# A nanobody against interleukin-6

Target, interleukin-6 from Acanthomorphata: MKYRAGFLNVACAWVVILMPGVDAAHTPKKHAAGLTCSPKELTAHSKKDVEDSLTRFDEANGKRLGTLSTDFPELIVHKNSSFSGSEVQCSLSFMAQGLGQILEDQRDNLNPGDVSLHTKLEETIVRVSMLTNCLKQILGGECSPKPPPPIMPVHTFKRKQWCHTLLKETRDYLDWLEHKLEVRNSKVKNIKRKVTKSMYLKYLEGSGYLL

Starting nanobody, numbered sequentially along its chain: QVQLQESGGGLVMTGGSLRLSCAVSGRTASRYDMAWFRQAPGKEREFVSGMFRLSDMTYSADSVKDRFTISRDKTKNTVYLQMNSLKPEDTAVYYCAASGSYDFNDLGERSYYDYWGQGTQVTVSS

Predicted complex (target, then binder):
Amino acid sequence: MKYRAGFLNVACAWVVILMPGVDAAHTPKKHAAGLTCSPKELTAHSKKDVEDSLTRFDEANGKRLGTLSTDFPELIVHKNSSFSGSEVQCSLSFMAQGLGQILEDQRDNLNPGDVSLHTKLEETIVRVSMLTNCLKQILGGECSPKPPPPIMPVHTFKRKQWCHTLLKETRDYLDWLEHKLEVRNSKVKNIKRKVTKSMYLKYLEGSGYLL
Amino acid sequence: QVQLQESGGGLVMTGGSLRLSCAVSGRTASRYDMAWFRQAPGKEREFVSGMFRLSDMTYSADSVKDRFTISRDKTKNTVYLQMNSLKPEDTAVYYCAASGSYDFNDLGERSYYDYWGQGTQVTVSS
């Protein structure tokens, strides 16, 4: 069976690319009304998204960016041995801002055609923001004042190293956070909490990221 | 660097309609989360309606969600607030606001928005 080139964008043919008739696959989308705040799951998913973003970033920008000695002390995210909710909020806010700057630079300057990279960075930023909101409800605390956005270098190669470093530091922070949540969980009953419906959650529902 | 200018305010009868415009200059409005806030005399500035930069998703305060619609004209770099079924309690100065932040934690909070217009008066008479 063959479709004309302009139909469904499956150009030439054939094949069974006929997916619309699969009624067994027709399930209503789940919306955020059933979403729960699971800090362990959100941390693990955020870490995977950052790892995927880092992999795609290095594929697009250079595979050896992390092997050169470069010092970005402003990107070091301090880990708190006492595990403070307010410091977690500040660290996550700082990292989300830095990820946003990476996205803007990739989209506007370094890789404007790499939609796959842009999409993964967007998903990463959204997931980190979900984690931030979840942890605010579980740990309490507030980041006040919020950290200023990090400043990206102007020089292209140094800017690529900076972006790689921020992604790596974000991954390492989320790995640390995952372990802290395991220790805390062993001392307190594991509790699922319904995420409060906020304008942020309505944003996620409309964007399709929660599908 | 981004600048916001509201227009379209005025006097309108209860039950009437009005459309506010926010002209965006300096940068493309699609780079910002855009919102309308309002401030009645003697009250705090409160969120009305907003639009996300990463999708066409909009969000509104419960008090206006079935009456007010935020929208964007990308060719004119302009954001609109369509206000229908207006009530006297909608009387306020309406402000356009923009945020380039990637910290999406509270899109309805005034502190999320860094750029503000000068405001336009809307008066709903009985």

All structures and binding outcomes here are computed predictions, not measurements.

## CDR2 position 54 and CDR3 position 102

Variant 1. Binder Leu54, in CDR2, only grazes target Arg107, Glu122 and Tyr203. Does p.Leu54Trp strengthen the nanobody's hold on the target?

Result: Yes, predicted binding strengthens greatly, and this variant becomes the baseline for further replacements. The pose shifts, with Trp54 lying against target Leu103, Glu122, Ile125 and Val126, while binder Phe104 gains contact with target Val126 and Ser129. The broad indole ring probably covers a largely nonpolar helical patch that leucine hardly reaches.

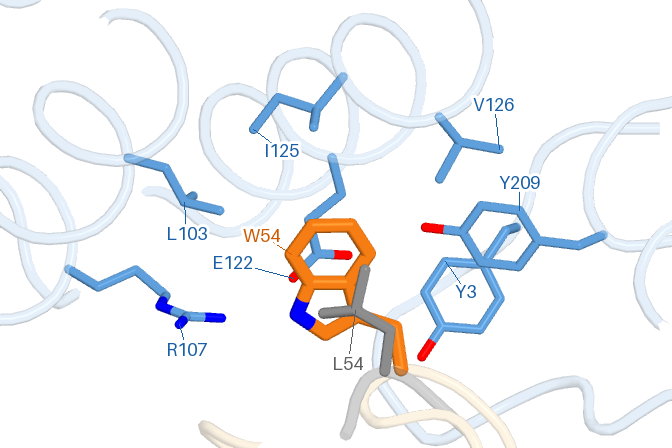
The p.Leu54Trp site, with the old side chain in gray, the new one in orange, and target residues including Leu103, Glu122, Ile125 and Val126 in blue. Only one of the repeated predictions is pictured each time, with dashes for its possible hydrogen bonds; the discussion ignores those that don't recur across predictions.

Variant 2. Binder Tyr102, in CDR3, rests against target Gly100, Glu104 and Ile125 and hydrogen-bonds to that glutamate. How does p.Tyr102Arg rate as a change to binding?

Result: Very harmful, the prediction suggests, so the baseline stays. Arg102 forms a salt bridge with target Glu104, but the ring's packing is gone and the nanobody adopts a different pose. A complementary charge apparently cannot make up for a flat ring against the helix.

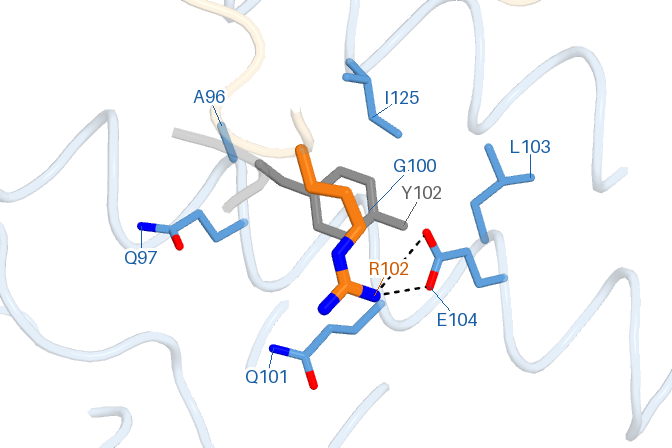
The p.Tyr102Arg site with target Gln97, Gly100, Glu104 and Ile125.

Variant 3. Binder Trp54 covers target Leu103, Glu122, Ile125 and Val126. Is the p.Trp54Asn variant predicted to be the better binder?

Result: No, it is predicted to be far worse, and Trp54 is kept. No reliable binding pose emerges. Asparagine is probably too small and too polar for this patch.

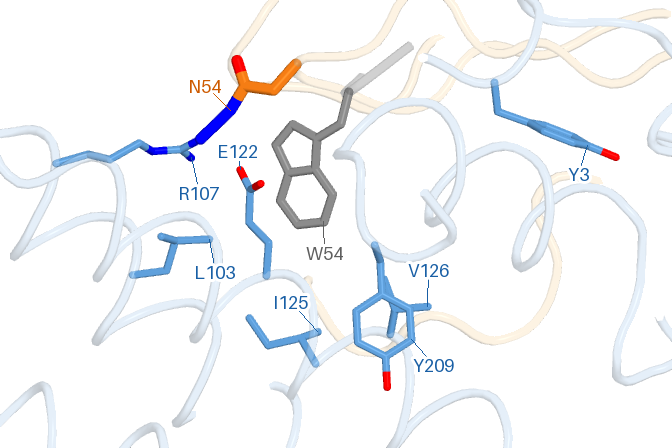
The p.Trp54Asn site with target Leu103, Glu122, Ile125 and Val126.

Variant 4. Binder Trp54 occupies that same patch, binder Met57 touches target Tyr203 and Ser207, and binder Tyr102 meets target Gly100, Glu104 and Ile125. Is p.Trp54Phe/p.Met57Phe/p.Tyr102Val deleterious to binding?

Result: Yes, it is predicted to be strongly deleterious, and all three replacements are dropped. The nanobody cannot be placed with confidence. Shrinking two aromatic side chains may remove too much packing, but no single replacement can be blamed.

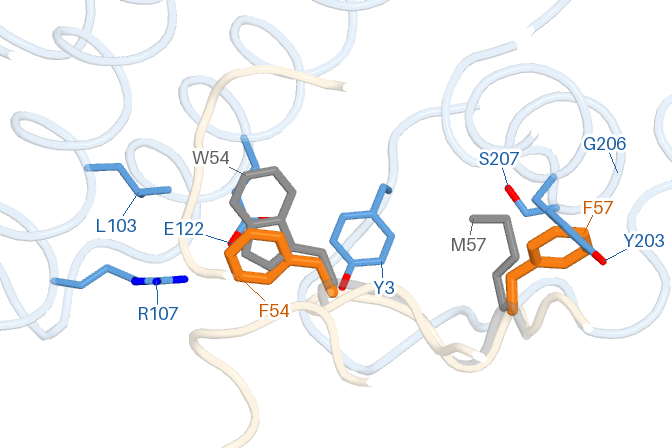
The p.Trp54Phe/p.Met57Phe sites, with the variant laid onto the earlier design's pose, near target Leu103, Glu122, Tyr203 and Ser207.

Variant 5. Binder Tyr102 combines a hydrogen bond to target Glu104 with packing against target Gly100, Glu104 and Ile125. What does p.Tyr102Phe do to the strength of the complex?

Result: It strengthens the modelled complex and joins Trp54 in the baseline. In a shifted pose, Phe102 keeps the ring's packing partners and adds target Gln97, through both packing and a backbone hydrogen bond. Binder Met57 also reaches target Lys202. The ring seems to be what matters, and losing the hydroxyl may let it settle more favorably.

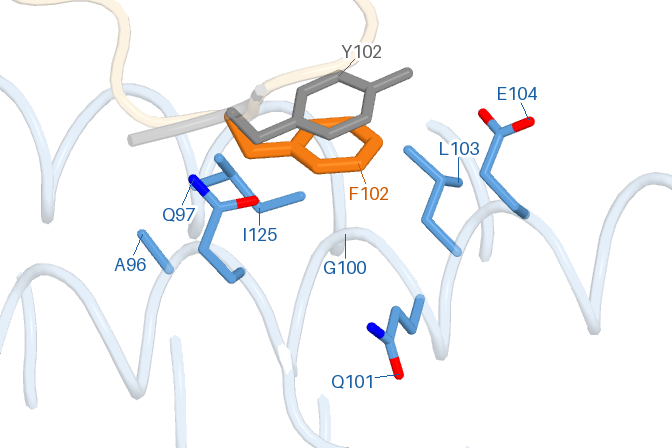
The p.Tyr102Phe site with target Gln97, Gly100, Glu104 and Ile125.

## The aromatic side chains around target Ile125 and Tyr200

Variant 6. Binder Phe52 touches target Met199 and Tyr200, and binder Trp54 covers the patch around target Ile125. Binder Phe104 contacts target Ile125, Val126, Ser129 and Tyr200, with a backbone hydrogen bond to the last. Relative to the baseline, is p.Phe52Tyr/p.Trp54Thr/p.Phe104Tyr a tighter or a looser binder?

Result: Much looser by prediction, with no dependable pose, so it is set aside. Losing the indole could be enough, as variant 3 suggests, but the effects of the added hydroxyls cannot be separated from it.

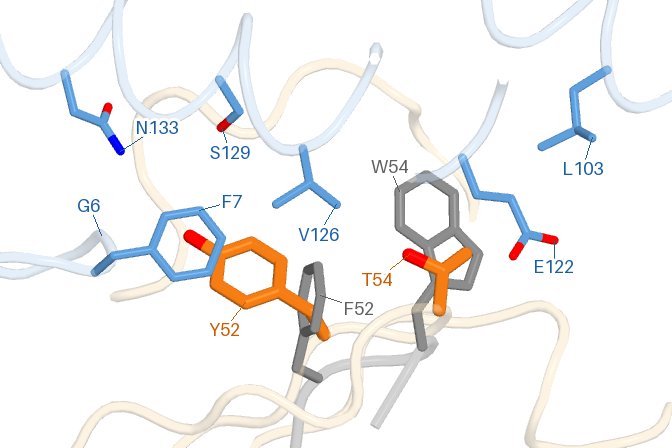
The p.Phe52Tyr/p.Trp54Thr sites with target Phe7, Leu103, Glu122, Val126 and Ser129.

Variant 7. Binder Trp54 still lies across target Leu103, Glu122, Ile125 and Val126. Does p.Trp54Val strengthen the nanobody's grip?

Result: No, predicted binding gets much weaker, and the baseline stands. The pose is left uncertain. Valine is nonpolar, like the original leucine, so hydrophobicity without reach and breadth appears insufficient here.

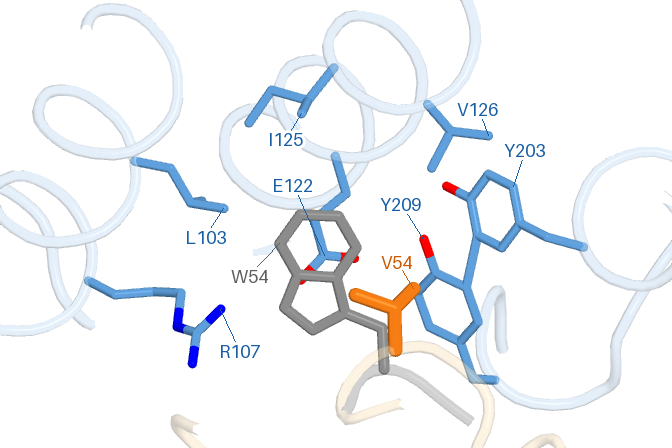
The p.Trp54Val variant laid onto the earlier design's pose, with target Leu103, Glu122, Ile125 and Val126.

Variant 8. Binder Phe102 sits against target Gln97, Gly100, Glu104 and Ile125, with a backbone hydrogen bond to the glutamine. How does p.Phe102Val rate?

Result: Most likely very harmful to predicted binding, so Phe102 stays. No trustworthy pose is found. Glycine leaves an open spot on a helix, and a ring can probably lie over target Gly100 in a way that neither short, branched valine nor flexible arginine matches.

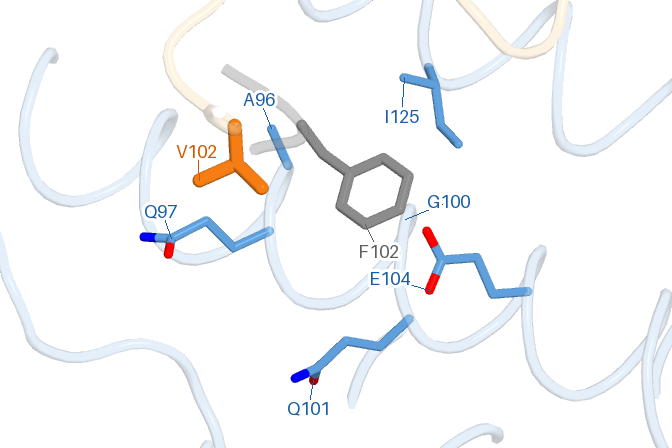
The p.Phe102Val site with target Gln97, Gly100, Glu104 and Ile125.

## CDR2 and the target helix around Tyr203

Variant 9. Binder Phe52 leans on target Met199 and Tyr200. Is the p.Phe52Pro variant predicted to be the better binder?

Result: No, it is predicted to be worse and is not kept. Pro52 makes no consistent target contact, the pose shifts, and binder Phe102 loses its backbone hydrogen bond to target Gln97. The cost may come from the missing ring, from proline's constraint on the backbone, or from both.

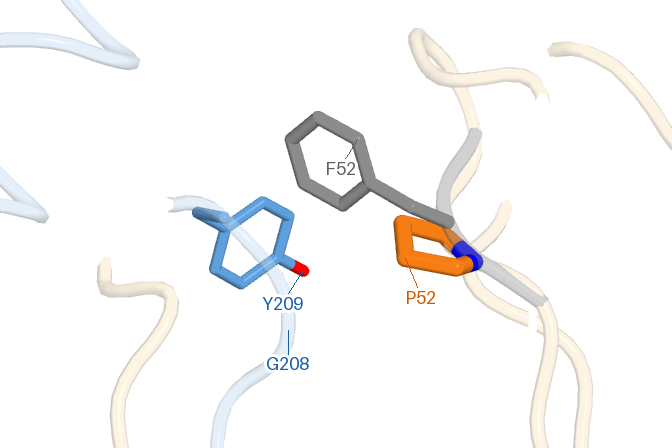
The p.Phe52Pro site, with the old binder laid onto the new pose, and target Gly208 and Tyr209.

Variant 10. Binder Ser55 and Thr58 have no lasting contact with the target, while binder Tyr59 touches target Phe7 and Met199. Is p.Ser55Arg/p.Thr58Ile/p.Tyr59Asn deleterious to binding?

Result: No, it is predicted to be advantageous, and all three replacements enter the baseline. Arg55 lies along target Tyr203 and Ser207 and hydrogen-bonds to that tyrosine's backbone. Ile58 finds no stable partner, and Asn59 only brushes target Ala13 and Trp14. As the pose shifts, binder Arg31 is no longer near the like-charged target Arg107, and binder Leu107 leaves target Tyr200. The new arginine contacts and reduced repulsion are plausible reasons, though no replacement is tested alone.

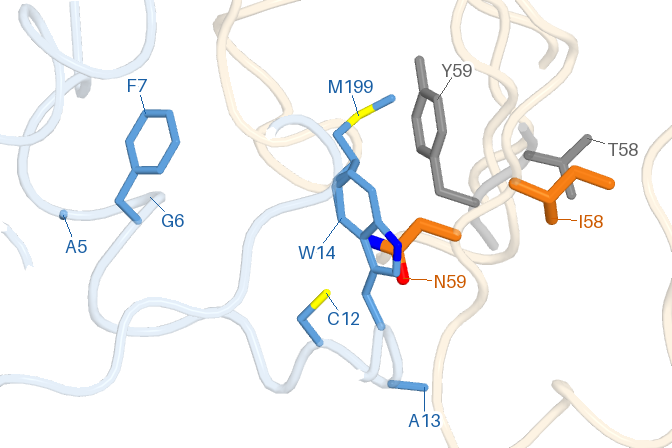
The p.Thr58Ile/p.Tyr59Asn sites with target Phe7, Ala13, Trp14 and Met199.

Variant 11. Binder Trp54 now touches target Tyr203 as well as Leu103, Glu122, Ile125 and Val126. What does p.Trp54Tyr do to the strength of the complex?

Result: It greatly weakens the modelled complex, so Trp54 remains. In a different pose, Tyr54 retains target Leu103, Glu122 and Ile125 but loses Val126 and Tyr203. Being aromatic is apparently not enough, and spanning the patch probably takes the larger, fused ring system.

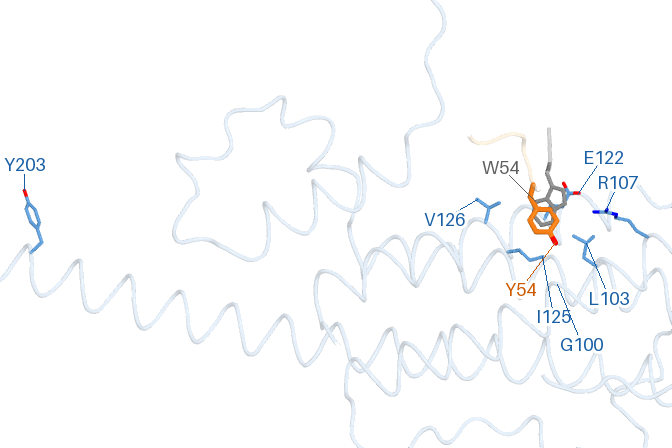
The p.Trp54Tyr site with target Leu103, Glu122, Ile125, Val126 and Tyr203.

## CDR3 around Phe104 and CDR2 around Met57

Variant 12. Binder Asp106 makes only glancing contact with target Gly6, Phe7 and Tyr200. Relative to the baseline, is p.Asp106Gly a tighter or a looser binder?

Result: Far looser in the prediction, and the baseline is unchanged. No convincing pose emerges. The light contacts of Asp106 do not explain so large a loss; perhaps it helps hold CDR3 in shape.

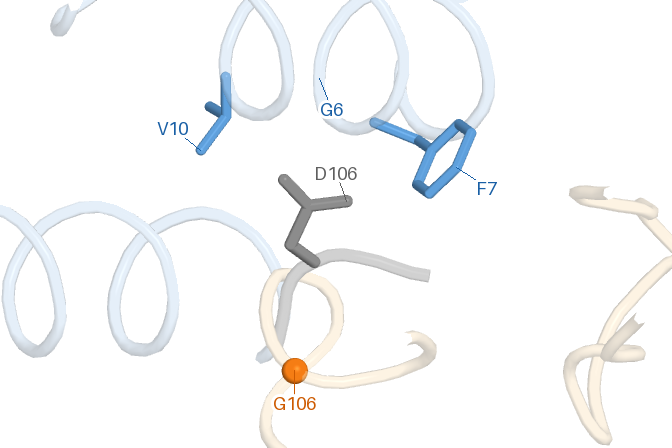
The p.Asp106Gly site with target Gly6, Phe7 and Val10.

Variant 13. Binder Phe104 nestles among target Ile125, Val126, Ser129 and Tyr200, its backbone hydrogen bond now going to the serine. Does p.Phe104Leu strengthen the hold on the target?

Result: No, computed binding gets much weaker, and Phe104 is retained. Leu104 keeps target Ile125, Val126 and Ser129 but loses Tyr200 and the hydrogen bond. The shifted pose also breaks binder Arg27's salt bridge with target Glu104, binder Arg55's hydrogen bond to target Tyr203, and binder Phe102's backbone hydrogen bond to target Ser129. Leucine may be too small to bridge the two target helices.

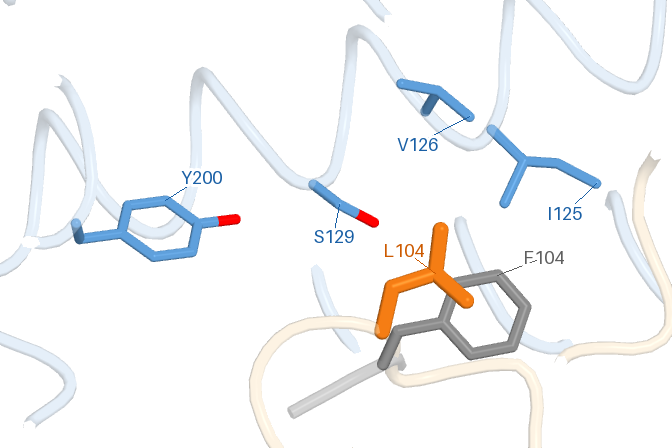
The p.Phe104Leu site with target Ile125, Val126, Ser129 and Tyr200.

Variant 14. Binder Asp56 and Gly100 lack persistent target contacts, while binder Met57 lies against target Met199, Lys202 and Tyr203. How does p.Asp56Val/p.Met57Phe/p.Gly100Ser rate?

Result: It is expected to be very harmful to binding, and none of it is carried forward. The nanobody has no well-defined placement. A rigid ring at 57 or altered loop shapes could be responsible, but the contacts cannot say which.

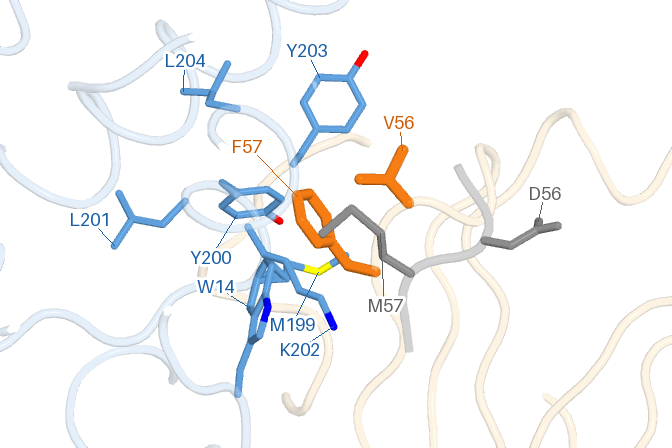
The p.Asp56Val/p.Met57Phe sites, with the variant laid onto the earlier design's pose, near target Met199, Lys202 and Tyr203.

Variant 15. Binder Phe104 links target Ile125, Val126 and Ser129 with target Tyr200. Is the p.Phe104Trp variant predicted to be the better binder?

Result: No, it is predicted to be far worse, and the baseline holds. Trp104 touches target Val126, Ser129 and Tyr200 but loses Ile125. The pose shifts, binder positions 102 and 104 lose their backbone hydrogen bonds to target Ser129, and binder Phe52 leaves target Tyr200. Since both smaller and larger side chains fare badly, the site seems closely fitted to phenylalanine.

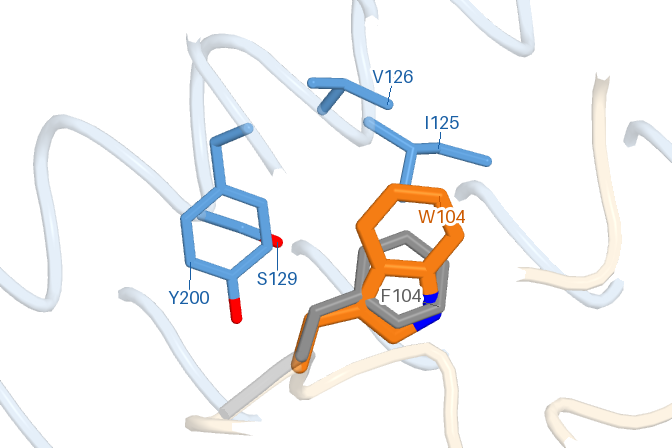
The p.Phe104Trp site with target Ile125, Val126, Ser129 and Tyr200.

Variant 16. Binder Met57 contacts target Met199, Lys202 and Tyr203, and binder Asn59 skims target Ala13 and Trp14. Binder Asn105 touches target Phe7 and has a backbone hydrogen bond to target Tyr200. Is p.Met57Phe/p.Asn59Tyr/p.Asn105Leu deleterious to binding?

Result: Yes, severely so in the prediction, and it is discarded. Phe57 keeps target Lys202 and Tyr203, Tyr59 meets target Met199, and Leu105 moves to target Thr132 and Asn133. The shifted pose separates binder Arg27 from target Glu104, and binder Phe52 from target Met199 and Tyr200. These losses probably outweigh the new packing, though each replacement's share is unknown.

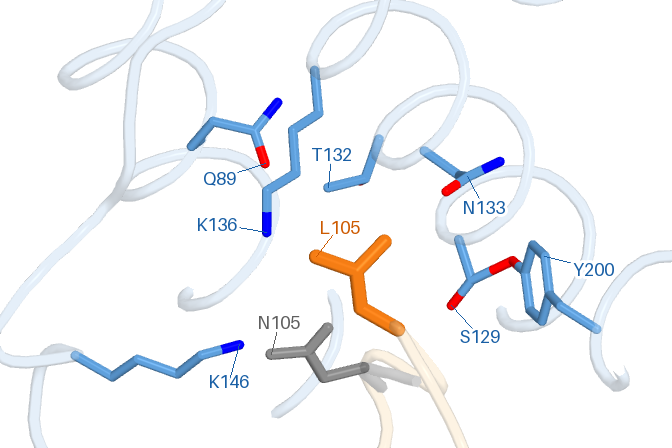
The p.Asn105Leu site with target Ser129, Thr132, Asn133 and Tyr200.

Variant 17. Binder Asp106 lightly touches target Gly6, Phe7 and Tyr200. What does p.Asp106His do to the strength of the complex?

Result: It sharply weakens the modelled complex, so Asp106 stays. His106 has no regular target partner and the pose shifts. Binder Arg27 loses its salt bridge with target Glu104, and binder Phe52 loses target Met199 and Tyr200. As with glycine, direct contacts explain little, which suggests that aspartate acts through loop shape or charge.

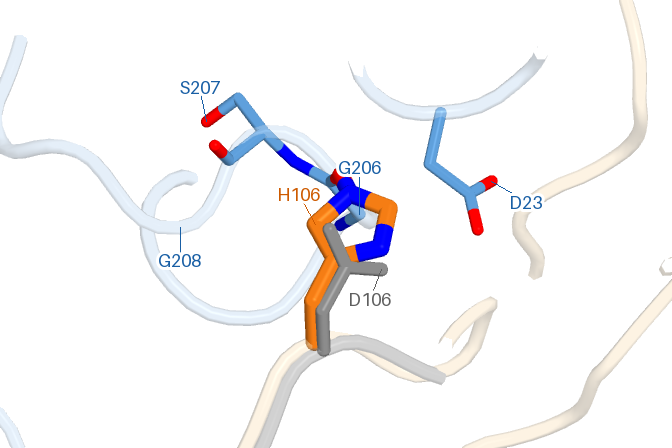
The p.Asp106His site, with the old binder laid onto the new pose, and target Asp23, Gly206, Ser207 and Gly208.

## The whole interface

The best design is variant 10, which carries p.Leu54Trp/p.Ser55Arg/p.Thr58Ile/p.Tyr59Asn/p.Tyr102Phe. It is predicted to bind far better than the starting nanobody, with a confidently modelled interface.

Final nanobody: QVQLQESGGGLVMTGGSLRLSCAVSGRTASRYDMAWFRQAPGKEREFVSGMFRWRDMINSADSVKDRFTISRDKTKNTVYLQMNSLKPEDTAVYYCAASGSFDFNDLGERSYYDYWGQGTQVTVSS

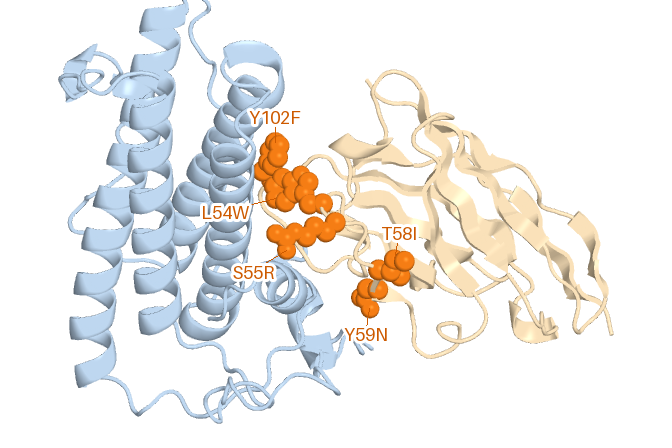
The whole final complex, with the target in pale blue, the binder in pale orange and side chains that differ from the start as orange spheres.

The predictions favor an aromatic core converging on target Ile125, with a particular ring at each binder position. Tryptophan at 54 spans the patch formed by target Leu103, Glu122, Ile125, Val126 and Tyr203. Phenylalanine at 102 lies over target Gly100 and does better than tyrosine, while phenylalanine at 104 bridges to target Tyr200.

Beside this core, binder Phe52, Arg55 and Met57 line the target helix from Met199 to Ser207, although Arg55 is favored only as part of a set with Ile58 and Asn59. Binder Arg27 and Arg31 pair with the target's acidic Glu104 and Asp108 patch, and binder Ser101 and Asp103 hydrogen-bond to target Gln97 and Ser93, respectively. These polar positions are never varied, so their importance is untested.

The predictions disfavor smaller side chains at binder position 54, arginine or valine at 102, leucine or tryptophan at 104, and proline at 52. Phenylalanine at 57 appears only in combinations that fare badly, so it is suspect but unproven. They also favor keeping binder Asp106, which hardly meets the target yet gives way to glycine or histidine only at a large cost in predicted binding.